Stepwise substitutions in a minibinder against a Hymenobacter protein

The target was a carboxypeptidase regulatory-like domain-containing protein from Hymenobacter, and the sequence used may represent one domain of it.

Target sequence: MLLSVAGFVSCNSERVTSSPSSLRGQEEVRFRAAPGSAPVLVGRVQVVDEAGRFPVAKALVSIDGQAHYTDAFGAYRVPVAPGKHQVVVEHTGMRPARTTVKVEPGDSVQVTFYLRHND

Starting 65-residue minibinder: MSEEEKELAKKYMKASDEEQREFRKFIIKKAKKEGSKDSPEEAFMKYFVEVMKEFLKIIKKKRKQ

Structure prediction before any mutation:
Amino acid sequence: MLLSVAGFVSCNSERVTSSPSSLRGQEEVRFRAAPGSAPVLVGRVQVVDEAGRFPVAKALVSIDGQAHYTDAFGAYRVPVAPGKHQVVVEHTGMRPARTTVKVEPGDSVQVTFYLRHND
Amino acid sequence: MSEEEKELAKKYMKASDEEQREFRKFIIKKAKKEGSKDSPEEAFMKYFVEVMKEFLKIIKKKRKQ
Repeated sequence: MLLSVAGFVSCNSERVTSSPSSLRGQEEVRFRAAPGSAPVLVGRVQVVDEAGRFPVAKALVSIDGQAHYTDAFGAYRVPVAPGKHQVVVEHTGMRPARTTVKVEPGDSVQVTFYLRHND
Repeated sequence: MSEEEKELAKKYMKASDEEQREFRKFIIKKAKKEGSKDSPEEAFMKYFVEVMKEFLKIIKKKRKQ
């Protein structure tokens, strides 16, 4: 499943940090969690190279030290409690990315990471 | 997601980093051949099944696979 989350929940997006061509390494979008559902951290891991951005399969997404892995299309989805979460994204041959994501009660966060190859 | 796409995705997940890098080149070639205006990310999603089928044939031919 492509992570078409932004498209399906876009009417509820409350905050957009939009910098997909940015070399800062991430983009965040917050959205309302479905009633009765736990918040999620959801998103994609992509690599940026000269041909553009491509999904990164098998990227390690560590959330508060717990390992999760992206699928073939670079997608991940992890239920989380409200609060701050440390996210570290790694893949062989790429520079790691890390950030802290604050998840507010009742909200979920879509975070897409843009990695660079090591040279 | 179709069952075929799921099976191909599983095989892609087992490919080496180098093989996955080569696969991305095949996606770009396919998009160009089709005259596609899609971004590389969109082309990857759109052509994954077709390109992965061809890619598996190439990997098998490289001996021992």

The site spanned strands and loops of the target, combining the aromatic Phe54 and Phe73 and the small Pro55, Ala57 and Ala72 with polar residues such as Gln46, Lys58 and His117. All structures and binding effects described here were predicted by computation, and none was measured. Each step was compared with the baseline, the best design up to that point.

In the starting model, binder Met1, Glu5, Phe44, Met45 and Phe48 surrounded target Phe73, while binder Arg24, Ile28 and Pro40 lay against target Phe54. Binder Tyr12 and Met13 covered target Ala57 and Ala72, and binder Glu41 was hydrogen-bonded to target Gln46 and the backbone of Arg53.

In step 1, Glu5Ser/Ala15Leu produced looser predicted binding than the baseline. Binder Glu5, in the first helix, had rested on target Phe73, a contact the shorter serine did not maintain. Leu15 kept the loop's backbone hydrogen bond to target Lys58, although binder Met13 left target Ala57. Reduced cover of Phe73 may have contributed.

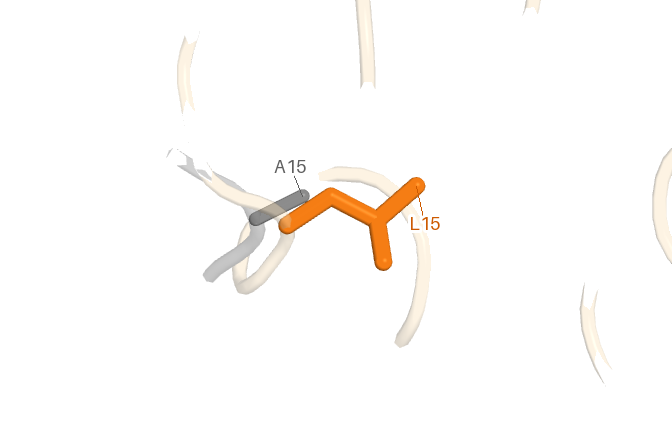
Ala15Leu, with no target residue near enough to draw; close-ups show old side chains in gray, new ones in orange and target residues in blue. Dashes in these pictures mark polar contacts in a single prediction; a bond that most other predictions lack is treated as absent in the text.

In step 2, Ala15Leu/Gln20Leu left the design a much weaker predicted binder, with no reliable placement on the target. Binder Ala15 had bonded to target Lys58 through its backbone, and Gln20, in the second helix, had grazed target Ala57 and Lys58. Leucines may have suited this partly polar edge poorly.

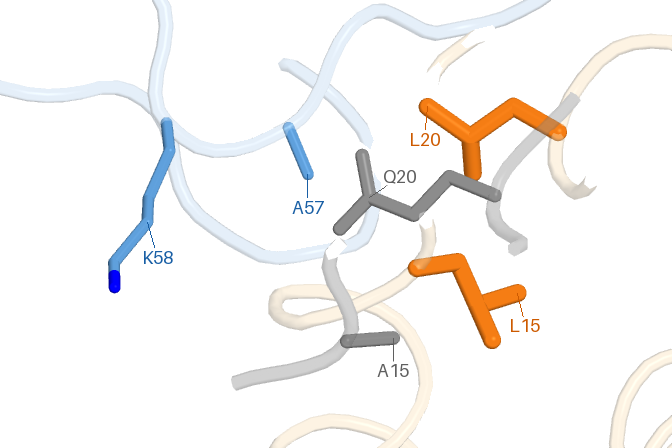
Ala15Leu and Gln20Leu with target Ala57 and Lys58.

The Glu5Asp/Ala9His variant of step 3 was modelled as a far weaker binder than the baseline, and its position was uncertain. Aspartate shortened the side chain that had reached target Phe73, while histidine added bulk where binder Ala9 had just brushed target Ala72. Either could have disturbed the seating of the first helix.

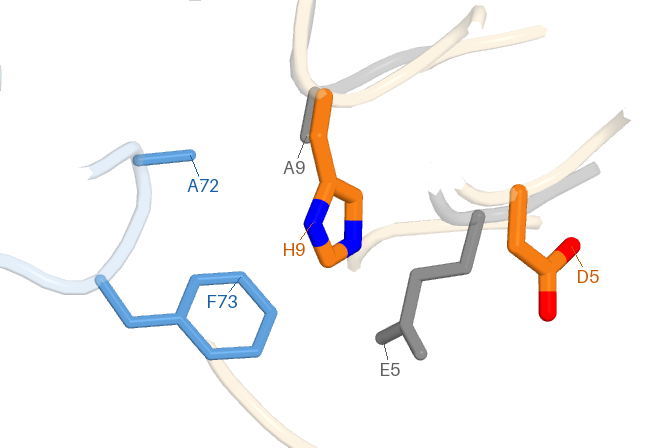
Ala9His and Glu5Asp with target Ala72 and Phe73.

For Tyr12Phe/Ile28Tyr, in step 4, predicted binding was about unchanged, and the baseline was retained. Phe12 covered target Ala57 and Ala72 as tyrosine had, suggesting that the hydroxyl was dispensable. Binder residue 28 traded target Phe54 for Ala51. Binder Asp17 gained contacts with target Lys58, His91 and Thr92, perhaps offsetting the loss of binder Met13's contact with target Ala57 and binder Arg21's hydrogen bond to target His117.

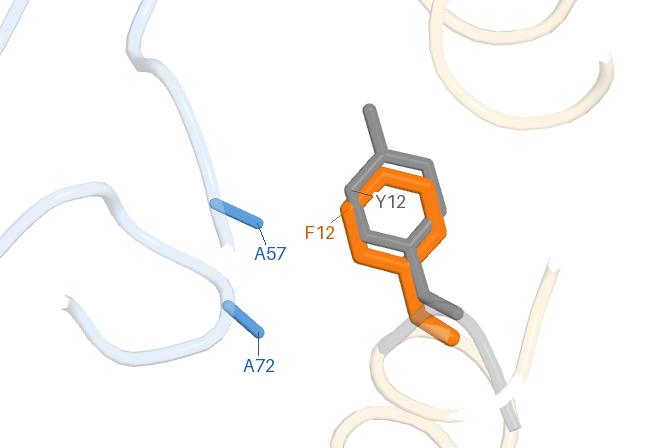
Tyr12Phe with target Ala57 and Ala72.

In step 5, the computed grip of the Asp17Asn/Met45Phe variant loosened greatly. Binder Asp17 had only skimmed target His91 and Thr92, whereas asparagine bonded to the Thr92 backbone. Phe45, in the third helix, touched target Phe73 as methionine had. Binder Arg21 lost its hydrogen bond to target His117, but that also happened in step 4, so the contacts did not explain the decline.

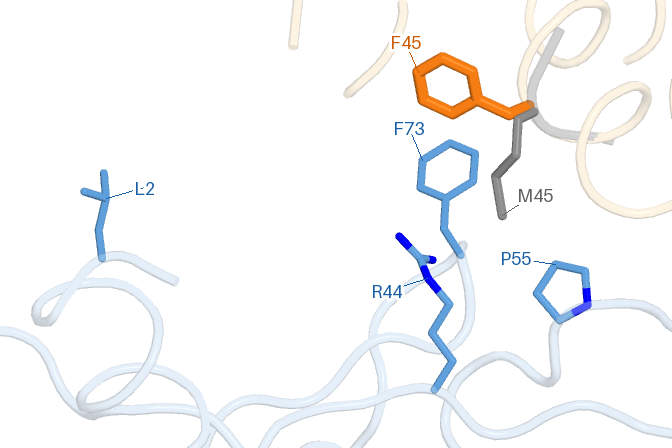
Met45Phe with target Leu2, Arg44, Pro55 and Phe73.

In step 6, Ala15Gln/Phe44Lys gave much looser predicted binding and no dependable model of the complex. Binder Phe44 had lain against target Pro55 and Phe73, so lysine put a charge into a nonpolar patch. This seemed a likelier cause than the change at Ala15, which had bonded through its backbone.

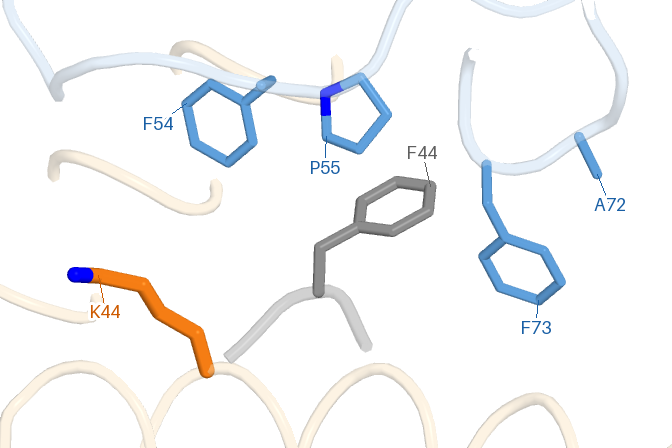
Phe44Lys, laid onto the earlier design's pose, with target Phe54, Pro55, Ala72 and Phe73.

In step 7, Asp17Gly/Arg24Leu made the design a far weaker binder in the prediction, without a settled orientation. Binder Arg24 had laid its long side chain on target Phe54, which leucine might not reproduce. Glycine at the lightly contacting position 17 could also have destabilized the second helix.

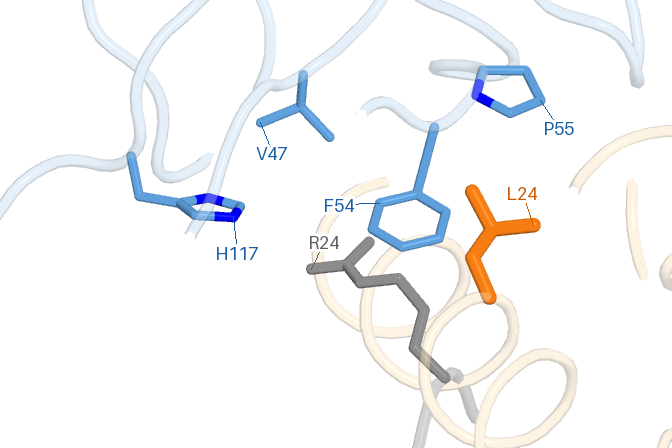
Arg24Leu with target Val47, Phe54, Pro55 and His117.

The Met13Asn/Met45Phe variant of step 8 was predicted to bind far more weakly and could not be placed with confidence. Binder Met13 had spread across target Ala57, Lys58, Asp71 and Ala72, a surface the short, polar asparagine would probably cover less well. Met45Phe, beside target Phe73, was shared with step 5 and may also have been costly.

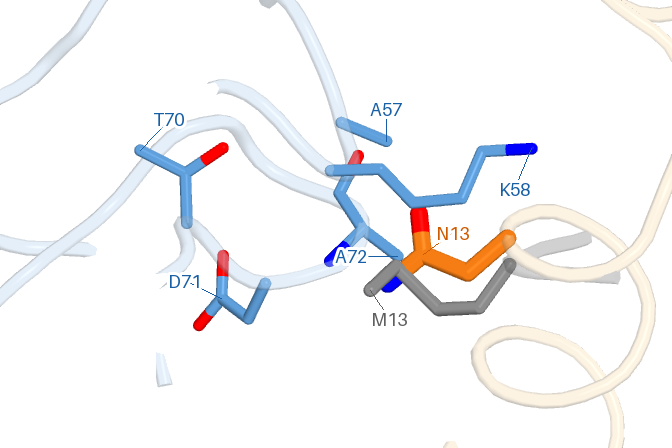
Met13Asn, laid onto the earlier design's pose, with target Ala57, Lys58, Thr70, Asp71 and Ala72.

For Ala9Leu/Phe44Ile, in step 9, predicted binding was greatly weakened, and no trustworthy pose emerged. Isoleucine preserved the nonpolar character of binder position 44 but lacked the flat ring that had met target Pro55 and Phe73. Leucine at position 9 might also have crowded target Ala72.

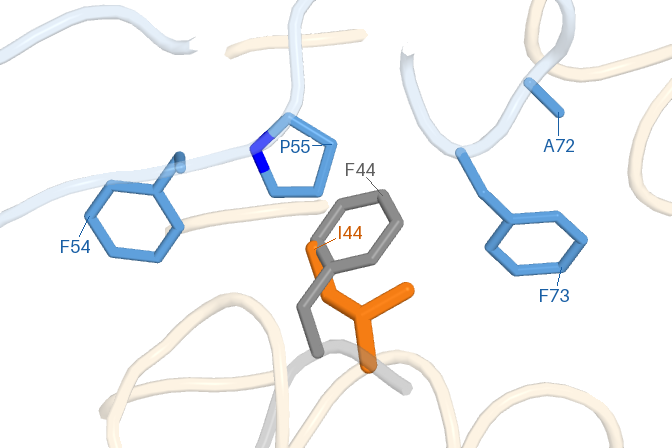
Phe44Ile, laid onto the earlier design's pose, with target Phe54, Pro55, Ala72 and Phe73.

In step 10, the modelled grip of the Glu5Lys/Ser39Gln variant tightened, and it became the baseline. Lys5 stayed on target Phe73, plausibly through its long aliphatic stem, while loop position 39 had no steady contact before or after. Binder Ala9 now reached target Phe73 and binder Pro40 reached target Gly52, although binder Met13 left target Ala57. The gain could not be assigned to either substitution alone.

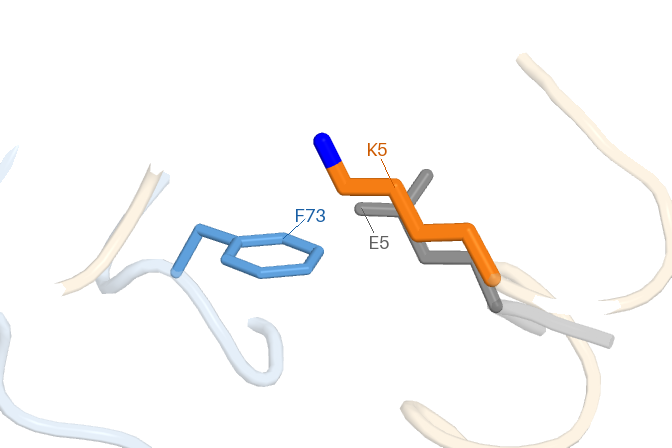
Glu5Lys with target Phe73.

In step 11, Pro40Gly/Phe55His produced tighter predicted binding, and both substitutions were carried forward. Binder Pro40 had rested on target Gly52 and Phe54, whereas glycine formed a backbone-to-backbone hydrogen bond with target Ala51. Binder Ile28 also gained target Ala51, and binder Phe44 gained target Phe54. Removing the proline ring frees a backbone amide and may have let the loop settle closer. Binder position 55 made no lasting contact in either form, though an indirect effect remained possible.

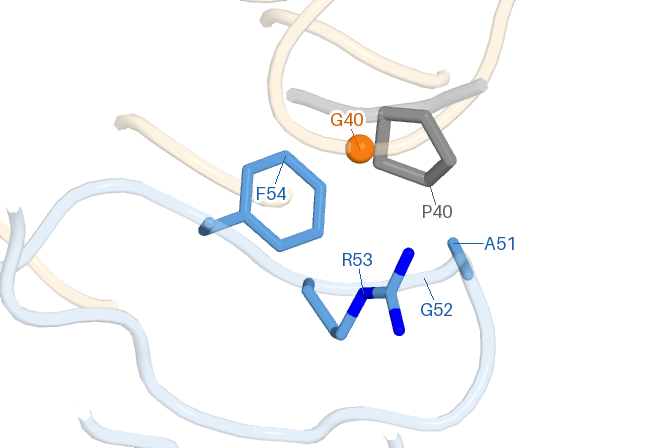
Pro40Gly with target Ala51, Gly52, Arg53 and Phe54.

In step 12, Met13Gln/Phe48Leu yielded a much weaker predicted binder whose placement was unresolved. Glutamine was similar in length to binder Met13, which had covered target Lys58, Asp71 and Ala72, but more polar. Leucine removed the ring that binder Phe48 had set against target Phe73. Both plausibly eroded nonpolar packing.

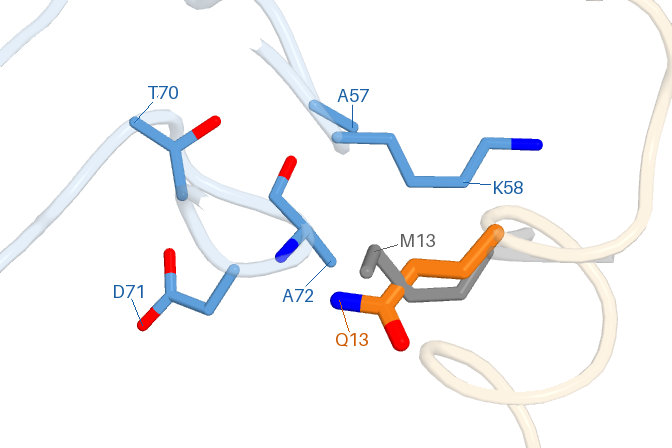
Met13Gln, laid onto the earlier design's pose, with target Ala57, Lys58, Thr70, Asp71 and Ala72.

The Tyr12Phe/Phe44Glu variant of step 13 was computed to be a far weaker binder than the baseline. Phe12 kept its contacts, but Glu44 abandoned target Phe54, Pro55 and Phe73 for a salt bridge with target Arg53. The binder shifted, gaining contacts with target Met94 and Phe54 while losing its backbone bonds to target Lys58 and its contact with His91. Since Tyr12Phe had been tolerated in step 4, loss of the Phe44 ring was the likelier cause.

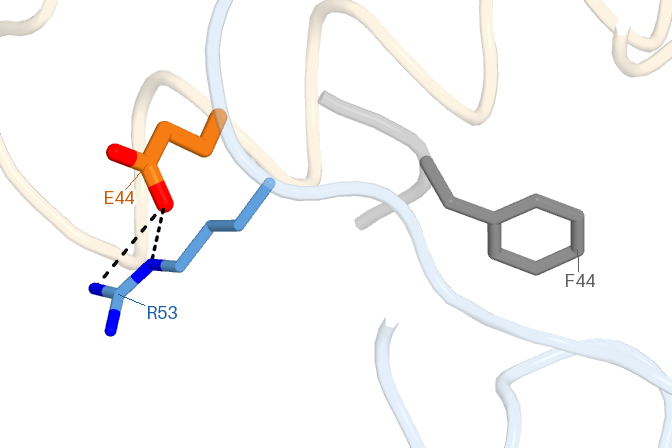
Phe44Glu with target Arg53, the old binder laid onto the new pose.

For Gln20Trp/Arg24Phe, in step 14, predicted binding fell steeply, leaving the arrangement of the complex in doubt. Binder Gln20 had lain at the edge of target Ala57 and Lys58, and binder Arg24 on target Phe54. Rigid aromatic groups may have fitted poorly where flexible polar side chains had been.

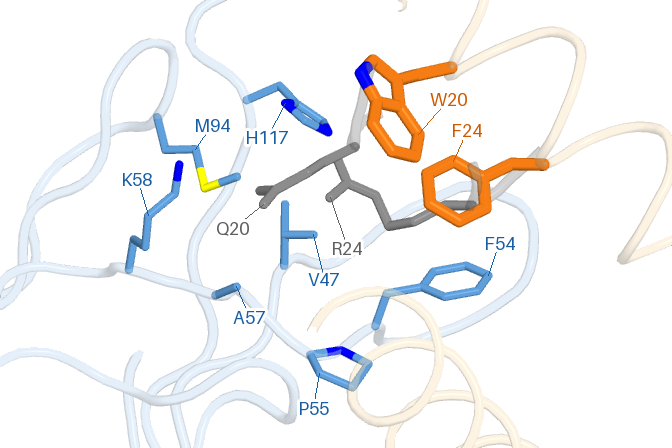
Arg24Phe and Gln20Trp, laid onto the earlier design's pose, with target Val47, Phe54, Pro55, Ala57, Lys58, Met94 and His117.

In step 15, the predicted grip of the Gly40Leu/Glu41Gln variant loosened sharply, with no convincing pose. Binder Glu41 had formed a salt bridge with target Arg44, bonded to Gln46 and the Arg53 backbone, and touched Pro55. Glutamine removed the charge needed for that bridge, while leucine may have obstructed the close approach of binder Gly40 to target Ala51.

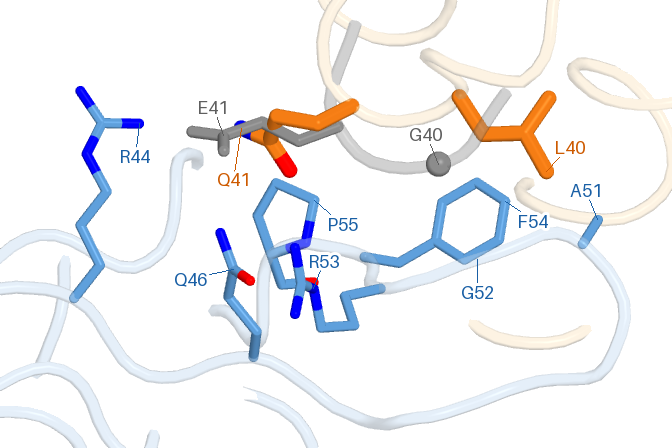
Glu41Gln and Gly40Leu, laid onto the earlier design's pose, with target Arg44, Gln46, Ala51, Gly52, Arg53, Phe54 and Pro55.

In step 16, Asp17Ala/Met52Leu produced tighter predicted binding and was adopted. In the baseline, binder Asp17 had touched target His91 and hydrogen-bonded to Thr92, whereas alanine simply rested on Thr92. Binder Gln20 gained a hydrogen bond to the backbone of target Ala57 as binder Ala15 lost its bond to target Lys58. Alanine favors helices more than aspartate, asparagine or glycine, which may have helped, but binder Leu52 could have acted indirectly despite lacking steady target contact, like the methionine before it.

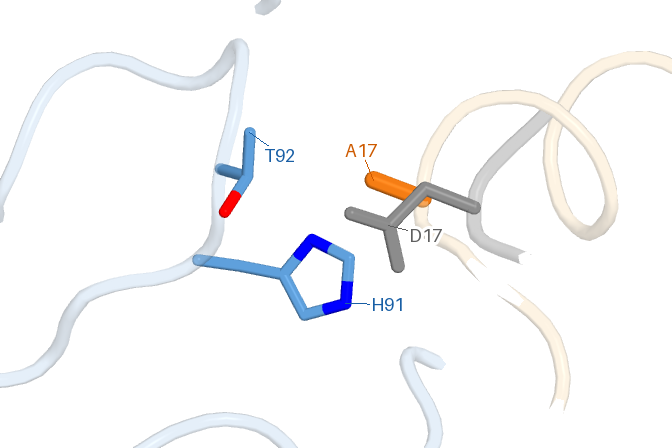
Asp17Ala with target His91 and Thr92.

The best design overall carried Glu5Lys/Asp17Ala/Ser39Gln/Pro40Gly/Met52Leu/Phe55His. It was predicted to bind far better than the starting design, with a confidently modelled interface.

Final sequence: MSEEKKELAKKYMKASAEEQREFRKFIIKKAKKEGSKDQGEEAFMKYFVEVLKEHLKIIKKKRKQ

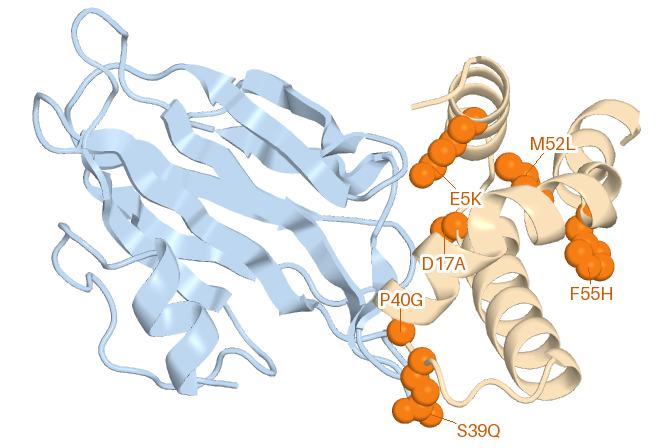
The final complex, with the target in pale blue, the binder in pale orange and side chains that differ from the start as orange spheres.

With the caveat that substitutions were always tested in pairs, the predictions favored enclosing target Phe73 with binder Met1, a long side chain at position 5, a small Ala9, and Phe44, Met45 and Phe48. They favored an aromatic ring at binder position 12 and methionine at 13 around target Ala72, and Arg24, Ile28 and Phe44 against target Phe54. At the margins, they favored binder Gly40 beside target Ala51, an acidic Glu41 facing target Arg44 and Gln46, a small Ala17 on target Thr92, Gln20 at the backbone of target Ala57, and Arg21 near target His117 and Asp119. They disfavored variants that replaced binder Phe44, Met45, Phe48 or Arg24, made position 13 polar, shortened position 5, enlarged positions 9 or 15, put a hydrophobic residue at 20, or combined bulk at 40 with loss of charge at 41.